The target is a Mov34/MPN/PAD-1 family protein from Bacteroidota, possibly a single domain of it.

Target sequence: MSNMCKAIRFKLPNNEILQINGDVIKKLSSFKQIESKSTEAGGILLGRIIKETNHLIIDELTIPSHNDVRKRFYFKRNKNSHQEIVDIRWLESDKTENYFGEWHTHAEDIPIPSSVDKNDWRRRVKEDKLFLFFLISIIVGRKNIGVWLTDKNKKTVKLRKINVGI

Starting nanobody, numbered sequentially along the chain: EVQLVESGGGLVQPGGSLRLSCTASGMTSGSFEIGWYRQAPGNQRELAATINSIDLANYADSVKGRFTISRDKNTVYLQMNSLKPEDTAVYYCHLALQENWRDSPTYWGQGTQVTVSS

Backbone model:
Amino acid sequence: MSNMCKAIRFKLPNNEILQINGDVIKKLSSFKQIESKSTEAGGILLGRIIKETNHLIIDELTIPSHNDVRKRFYFKRNKNSHQEIVDIRWLESDKTENYFGEWHTHAEDIPIPSSVDKNDWRRRVKEDKLFLFFLISIIVGRKNIGVWLTDKNKKTVKLRKINVGI
Amino acid sequence: EVQLVESGGGLVQPGGSLRLSCTASGMTSGSFEIGWYRQAPGNQRELAATINSIDLANYADSVKGRFTISRDKNTVYLQMNSLKPEDTAVYYCHLALQENWRDSPTYWGQGTQVTVSS
Repeated sequence: MSNMCKAIRFKLPNNEILQINGDVIKKLSSFKQIESKSTEAGGILLGRIIKETNHLIIDELTIPSHNDVRKRFYFKRNKNSHQEIVDIRWLESDKTENYFGEWHTHAEDIPIPSSVDKNDWRRRVKEDKLFLFFLISIIVGRKNIGVWLTDKNKKTVKLRKINVGI
Repeated sequence: EVQLVESGGGLVQPGGSLRLSCTASGMTSGSFEIGWYRQAPGNQRELAATINSIDLANYADSVKGRFTISRDKNTVYLQMNSLKPEDTAVYYCHLALQENWRDSPTYWGQGTQVTVSS
């Protein structure tokens, strides 16, 4: 039996935890742009706030749909296709599963956000009603996953991973 | 039912300090933003400072470096230092709750007068 993908945890600015569940990590990893011709993938992050601790859990994502624009260095999700999934999951979860942010892939080993990524994230926090009052963004590289937080001041910070066993 | 209980305010000389507080009760969501907006006579209500559920603060440029917002659970504090006559206003506690990605009810306190005068 091979090892299961384990959850990854990140420290939020207030020292609370953002956890990305192992099944989400597995799905994100399956979209890595390993081959030189691979197109970008992306979607929406869904999650919930743990009532007793106020920790954040990302436990679900949407995946690319046929209406999305996918190129080697560009991904634009079809808003209606992904919105329908968000709405369904919100209802099915008895209104506990909410929009947390966005994910996409980069054709590079250690992902960093591009100017296009940062402008999109700033636009989202300015224009959209965000469940969290901030946006969580995941970029999946070939060797690593990065997680960023963008707030209303349009400041984007990379979240620090919490290492298990240290 | 959501309730906001405000305290603080008053009259101070230029360069002085005041501390406002606002306690929110009856909140139904762990996703929120709380803080103060202020309104001087003849002006529109404007942001002074807010803080969200993960303690990210947002300040108006006019108060940055002089005001500090902080939070202890459901109580938020606004420490106002180096006060200027231009800071004279009614300060309203404001709470925005995100119950879901579609609904964001907001709540206002009764307002607290802050007067900076020699």

All structures and outcomes here are a structural model's predictions, plausible but never measured.

The first step is F32W+S53L. In CDR1, F32 only grazes target F133, while in CDR2 the backbone of S53 hydrogen-bonds to target N14. The sequence containing these mutations is predicted to bind far more tightly and becomes the current lead. W32 remains marginal, but L53 packs against target I49 and N54, moving its backbone bond to the latter, and binder I54 now reaches target L12. The added hydrophobic contact in CDR2 is the likelier explanation, though neither mutation is tested alone.

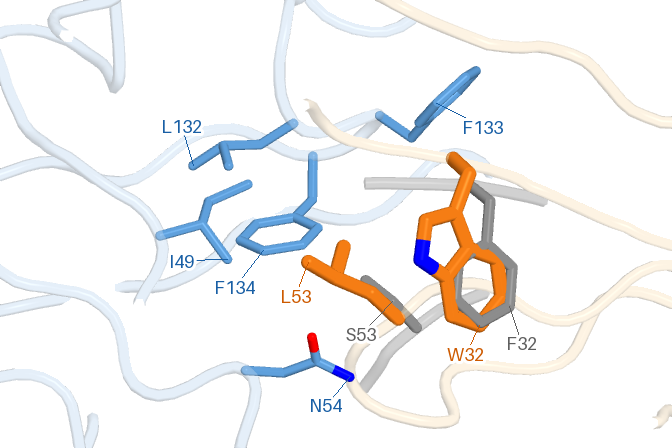
S53L and F32W near target I49, N54 and F133, with old side chains gray, new ones orange and target residues blue. The close-ups each come from a single predicted structure, whose polar contacts are dashed; the description keeps to bonds found in a majority of the models.

Next comes S29E+N52V+Q98K. S29 has no steady partner, N52 rests on target F134, and Q98 in CDR3 lies on target F131 and F133 while bonding to the L130 backbone. This pushes predicted binding downward, so the current lead stays. E29 reaches target K51, V52 adds target F133, and K98 keeps the glutamine's contacts. However, binder I54 loses target L12 and binder L56 loses target F134, suggesting that CDR2 sits less well.

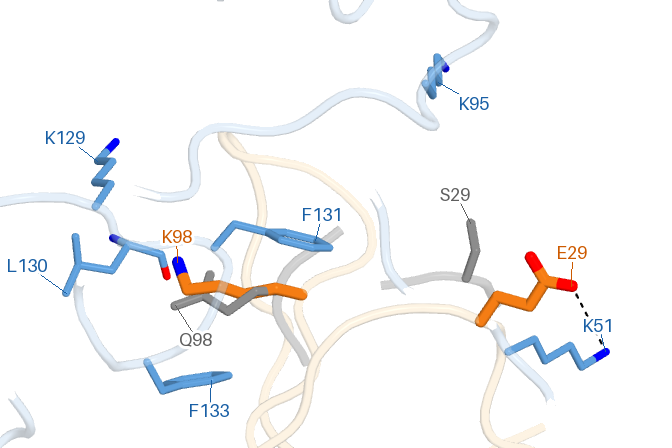
Q98K and S29E, with target K51, L130, F131 and F133.

Q98R+W101N changes that same glutamine along with W101, which packs on target Q83 and Y99 and hydrogen-bonds to D87. Modelled binding improves, and this becomes the current lead. R98 preserves the old contacts and extends to target K129, while N101 stays on target Y99 and hydrogen-bonds to Q83. Arginine's long chain may suit the phenylalanine surface, and a small amide may fit better than an indole beside the target helix.

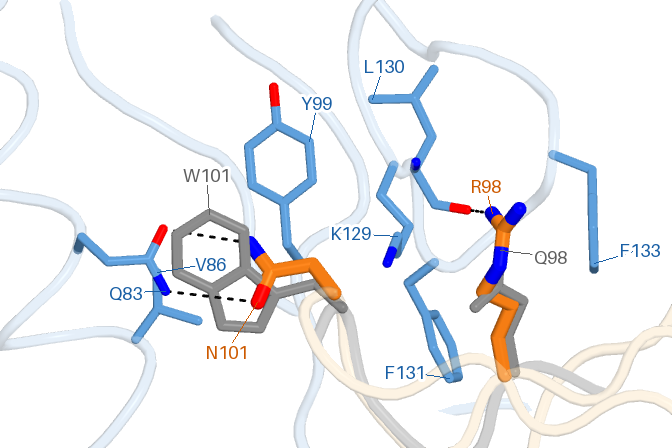
W101N and Q98R, with target Q83, Y99, K129, F131 and F133.

In N52Y+S104D, the outgoing N52 contacts target F134, and S104 in CDR3 merely brushes target K129. The computed change in binding is a large decrease, and the pair is dropped. Y52 covers target F133 and F134, and D104 meets target K129, but binder L53 loses its backbone bond to target N54. The bulky ring may displace its neighbour, although the aspartate could also be responsible.

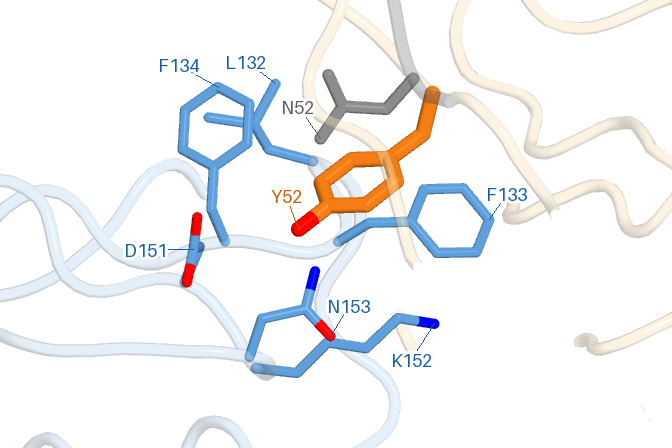
N52Y beside target F133 and F134.

I54N+L56F+N100R replaces I54, on target L12 and F134; L56, on target P13, F134 and D151; and N100, on target W90. For predicted binding this is very harmful, and the current lead is kept. Binder N54 forms hydrogen bonds to target N14 and N54 but gives up L12. F56 reaches target N14 and L149, and R100 stays on target W90. Burying a polar group in place of isoleucine could be costly, as could the new charge at 100.

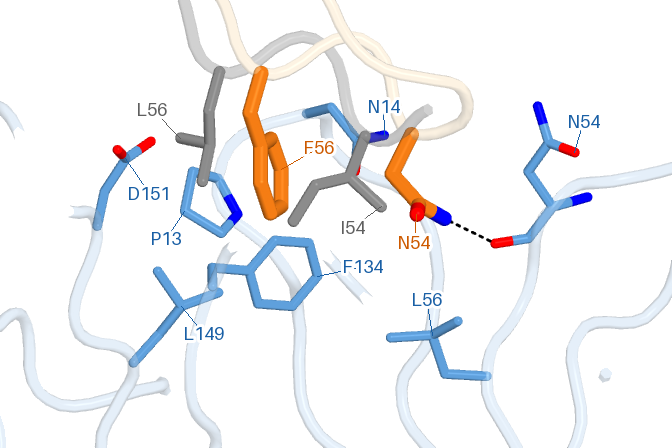
I54N and L56F, with target P13, N14, F134 and L149.

The next step, D55T+R98D, alters D55, which touches target N14, and R98, which spans target K129 to F133. This sequence is expected to bind far more loosely and is set aside. T55 keeps its partner, whereas D98 retains the phenylalanines but loses target K129 and the L130 backbone bond. A carboxylate probably sits poorly against those rings.

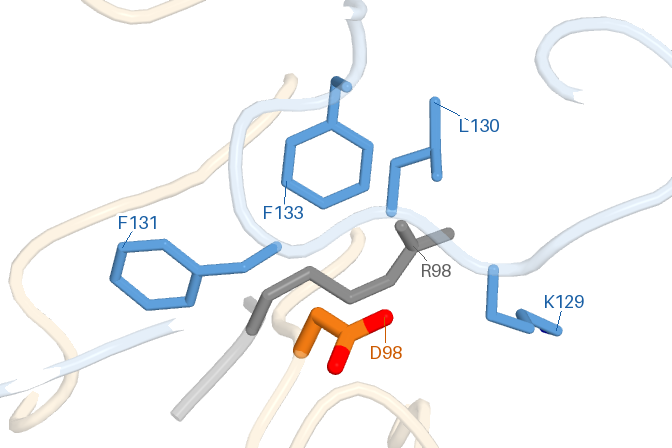
R98D beside target K129, L130, F131 and F133.

M27F+R98T changes the same arginine together with M27, a CDR1 residue with no steady contact. Predicted binding goes essentially nowhere, so the current lead stands. F27 finds no partner either, while T98 packs on both target phenylalanines and bonds to the F131 backbone. Position 98 therefore seems to need neither length nor positive charge.

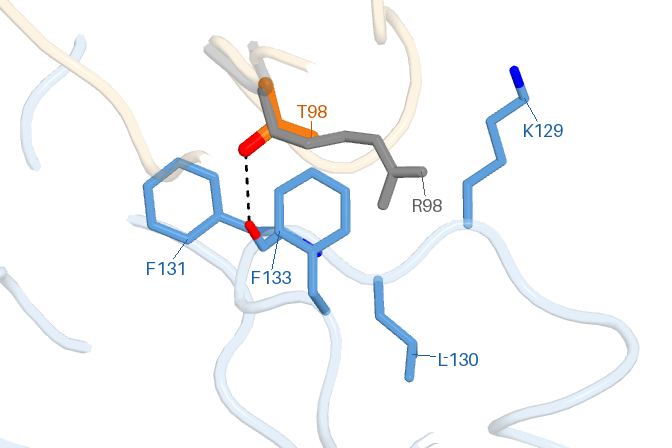
R98T beside target L130, F131 and F133.

With N58D+A96E+P105R, the starting points are N58, just within reach of target K152 and N153; A96, on target F133; and P105, with no stable contact. Computed binding improves, and all three mutations enter the current lead. D58 forms a salt bridge with target K152 and a hydrogen bond to N153. E96 stays on target F133, and R105 has no partner. Binder T50 also gains a hydrogen bond to target K152, and binder S104 to target K129. This polar network is a plausible source of the gain, but no single mutation can claim it.

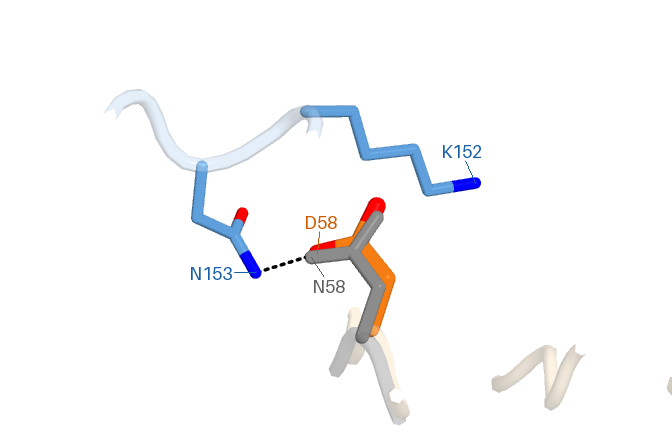
N58D with target K152 and N153.

E96T+R98E+N101W changes three CDR3 residues: E96 on target F133, R98 along target K129 to F133, and N101 on target Q83 and Y99. The model gives a steep decrease in binding, and none is kept. T96 holds its contact, while W101 spreads onto target V86 and F131 but lacks the Q83 hydrogen bond. E98 loses the same contacts as D98 did, strengthening the suspicion that acid is unwelcome here.

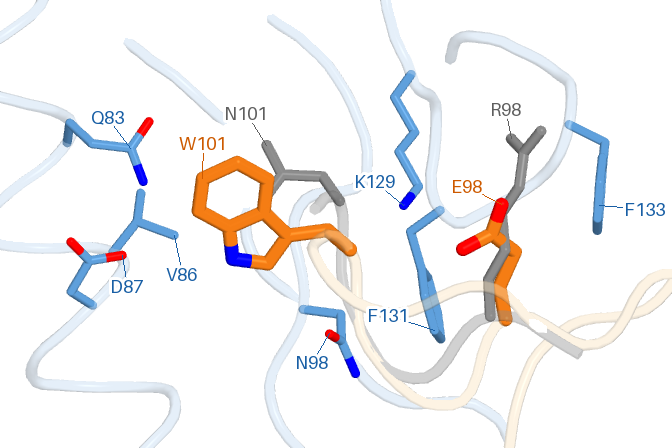
N101W and R98E, with target Q83, V86, F131 and F133.

T28I+N52T+D58N involves T28, which has no steady partner; N52, now only skimming target L132 to F134; and D58, paired with target K152 and N153. For modelled binding this is inconsequential, leaving the current lead in place. I28 stays free and T52 marginal. N58 loses the salt bridge and hydrogen bond, and binder T50 lets go of target K152, so that network looks less important than it appeared.

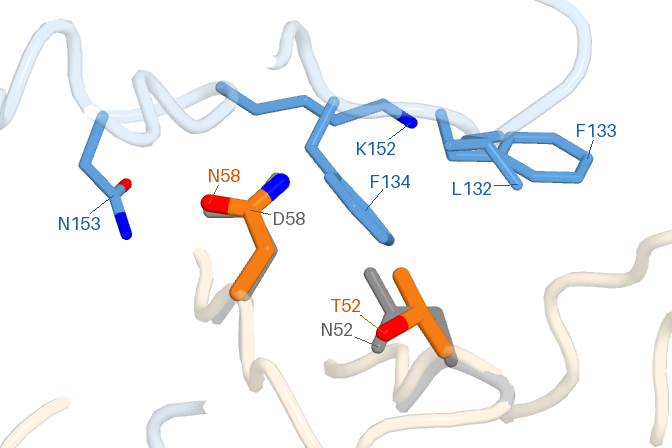
D58N and N52T, with target F133, F134, K152 and N153.

T50P+N52S+L53Y stays within CDR2, where T50 bonds to target K152, N52 is marginal, and L53 engages target I49 and N54. The resulting sequence is predicted to bind more loosely and is discarded. P50 and S52 have no steady contacts, Y53 packs without the backbone bond, and binder D58 loses its salt bridge. Proline or the larger ring may distort the loop.

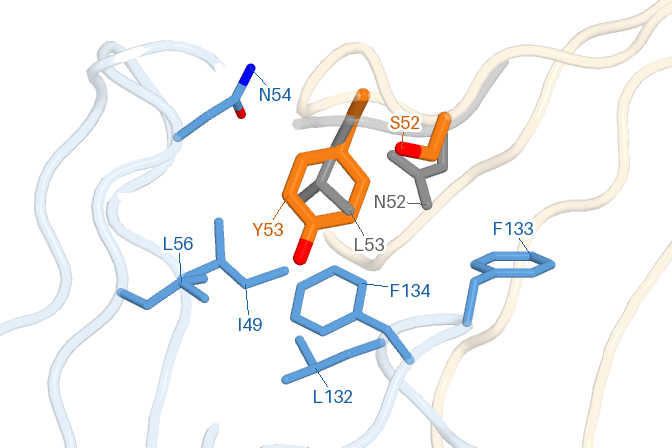
L53Y and N52S, with target I49, N54, F133 and F134.

In S31N+E96L, both old residues touch target F133, and S31 also packs on F131 and bonds to its backbone. Expected binding barely moves, and the current lead remains. N31 preserves the serine's contacts and adds target I49, while L96 stays on target F133. Polar contacts from binder L53, D58 and S104 lapse, perhaps offsetting the extra packing. Position 96 apparently need not be acidic.

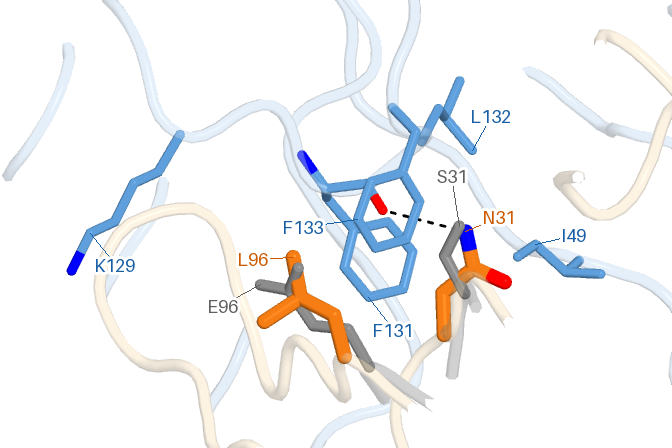
S31N and E96L, with target I49, F131 and F133.

S31D+N100K changes that serine again, along with N100 on target W90. Predicted binding deteriorates sharply, and the pair is rejected. D31 presses into target I49 and F131 to F133, bonding to the backbone of F133 instead of F131. K100 remains on target W90, and binder N101 loses its bond to target Q83. Burying an acid among hydrophobic residues is a likely penalty, though this is also another poor result with a positive charge at 100.

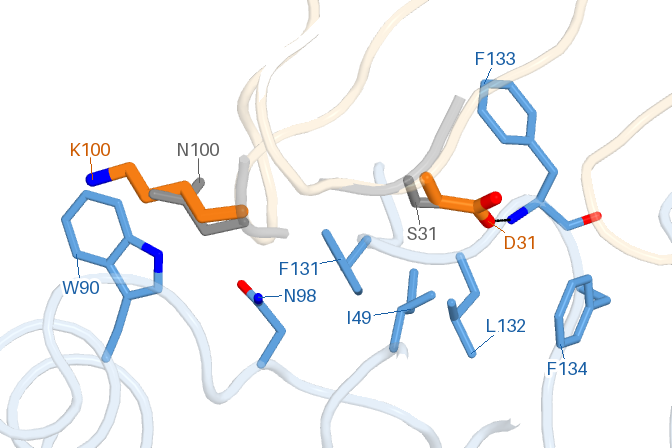
S31D and N100K, with target I49, W90, F131 and F133.

E33D+D58N alters two acids that form salt bridges with target K152; E33, in CDR1, also rests on target F133. The model registers no real change in binding, so the current lead holds. D33 keeps both roles, while N58 simply packs against the lysine. The acid at 33 may be sufficient for this charge.

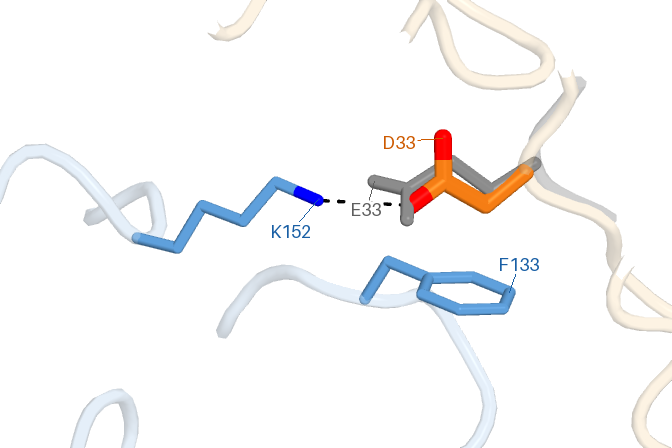
E33D with target F133 and K152.

G30V+N101W+R102W replaces G30, at the edge of target I49 and F131; N101, on target Q83 and Y99; and R102, which touches target Q83, forms a salt bridge with D87 and bonds through its backbone to K129. For computed binding this is harmful, and it is not carried forward. V30 packs on target I49, W101 adds target V86 and a bond to the K129 backbone, and W102 lies on target D87 and W90. Extra bulk seemingly fails to repay the lost salt bridge and Q83 hydrogen bond.

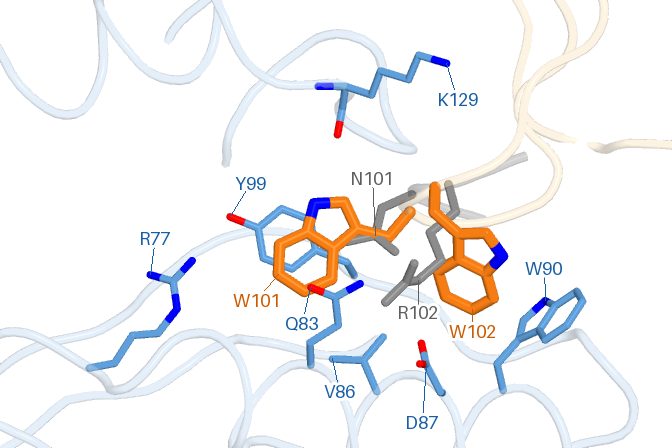
N101W and R102W, with target Q83, V86, D87 and W90.

T50S+R102K changes the same arginine and T50, which hydrogen-bonds to target K152. This sequence is predicted to bind about as tightly, and the current lead is retained. S50 hardly reaches the lysine, and K102 keeps only the salt bridge to target D87, suggesting that charge is the useful feature at 102.

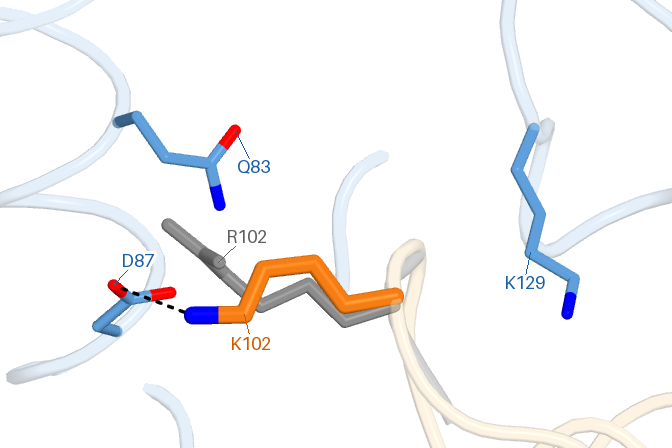
R102K with target Q83, D87 and K129.

S31Y+S104D replaces two serines, S31 bonded to the target F131 backbone and S104 to target K129. It pushes modelled binding far downward and is dropped. Y31 spreads over target I49 and F131 to F134 without the hydrogen bond. Binder L53 loses target I49, and binder D58 loses its polar bonds, so crowding seems likely. D104 gains a salt bridge to target K129, yet both designs containing it fare badly.

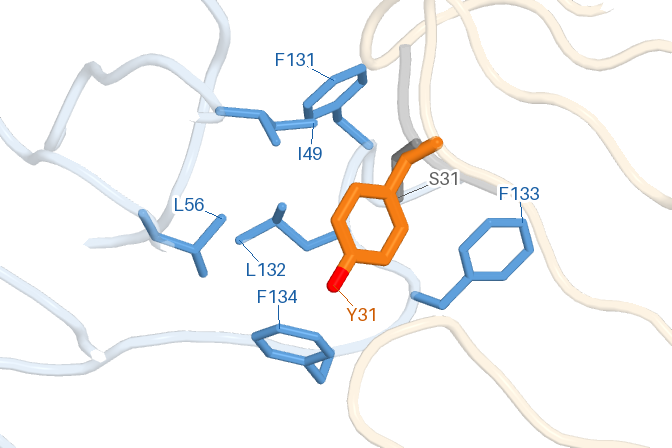
S31Y beside target I49 and F131 to F134.

D58N+R98P+N100I changes D58 at target K152 and N153, R98 along target K129 to F133, and N100 on target W90. Predicted binding deteriorates, and the current lead stays. N58 largely disengages, P98 loses target K129 and the L130 backbone bond, and I100 stays on target W90, to which binder E99 loses its backbone bond. Since D58N was tolerated earlier, the CDR3 changes are the likelier cause, perhaps through proline's constraint on the loop.

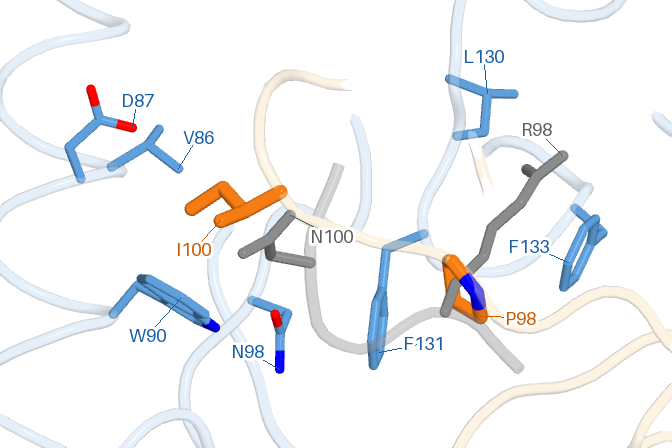
R98P and N100I, with target W90, L130, F131 and F133.

The best design overall carries F32W+S53L+N58D+A96E+Q98R+W101N+P105R. It has a confidently modelled interface and is predicted to bind far better than the start.

Final sequence: EVQLVESGGGLVQPGGSLRLSCTASGMTSGSWEIGWYRQAPGNQRELAATINLIDLADYADSVKGRFTISRDKNTVYLQMNSLKPEDTAVYYCHLELRENNRDSRTYWGQGTQVTVSS

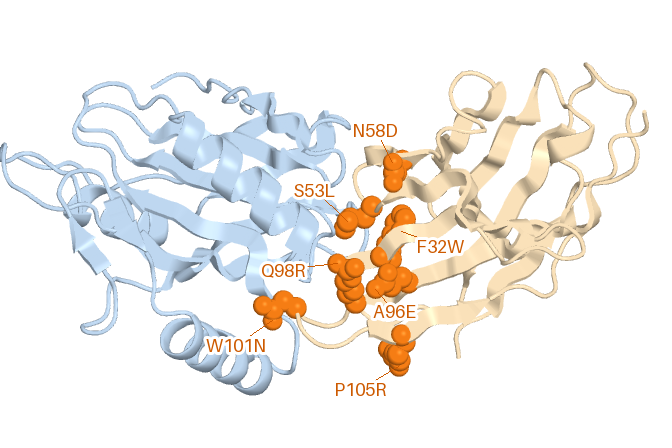
The final complex, with the target pale blue, the binder pale orange and the side chains changed from the start as orange spheres.

The predictions favor a binder that covers target F131, F133 and F134 without crowding them, although every inference here rests on combined mutations. Around the two first rings, they prefer a small, neutral hydrogen-bonder at binder 31 and arginine or threonine at 98. In CDR2, they favor aliphatic residues at 53, 54 and 56 against target I49, L12, P13 and F134, with asparagine or threonine at 52. Toward the target helix, they favor asparagine at 100 and 101, facing W90 and Q83, and a positive charge at 102 for D87. An acid at binder 33 pairs with target K152, while a second at 58 appears optional.

The predictions argue against acids at binder 31, 98 and 104, positive charge at 100, proline at 50 or 98, and large rings at 31, 52, 53, 56, 101 and 102. Those rings often touch more of the target, yet the designs carrying them are predicted to bind less well.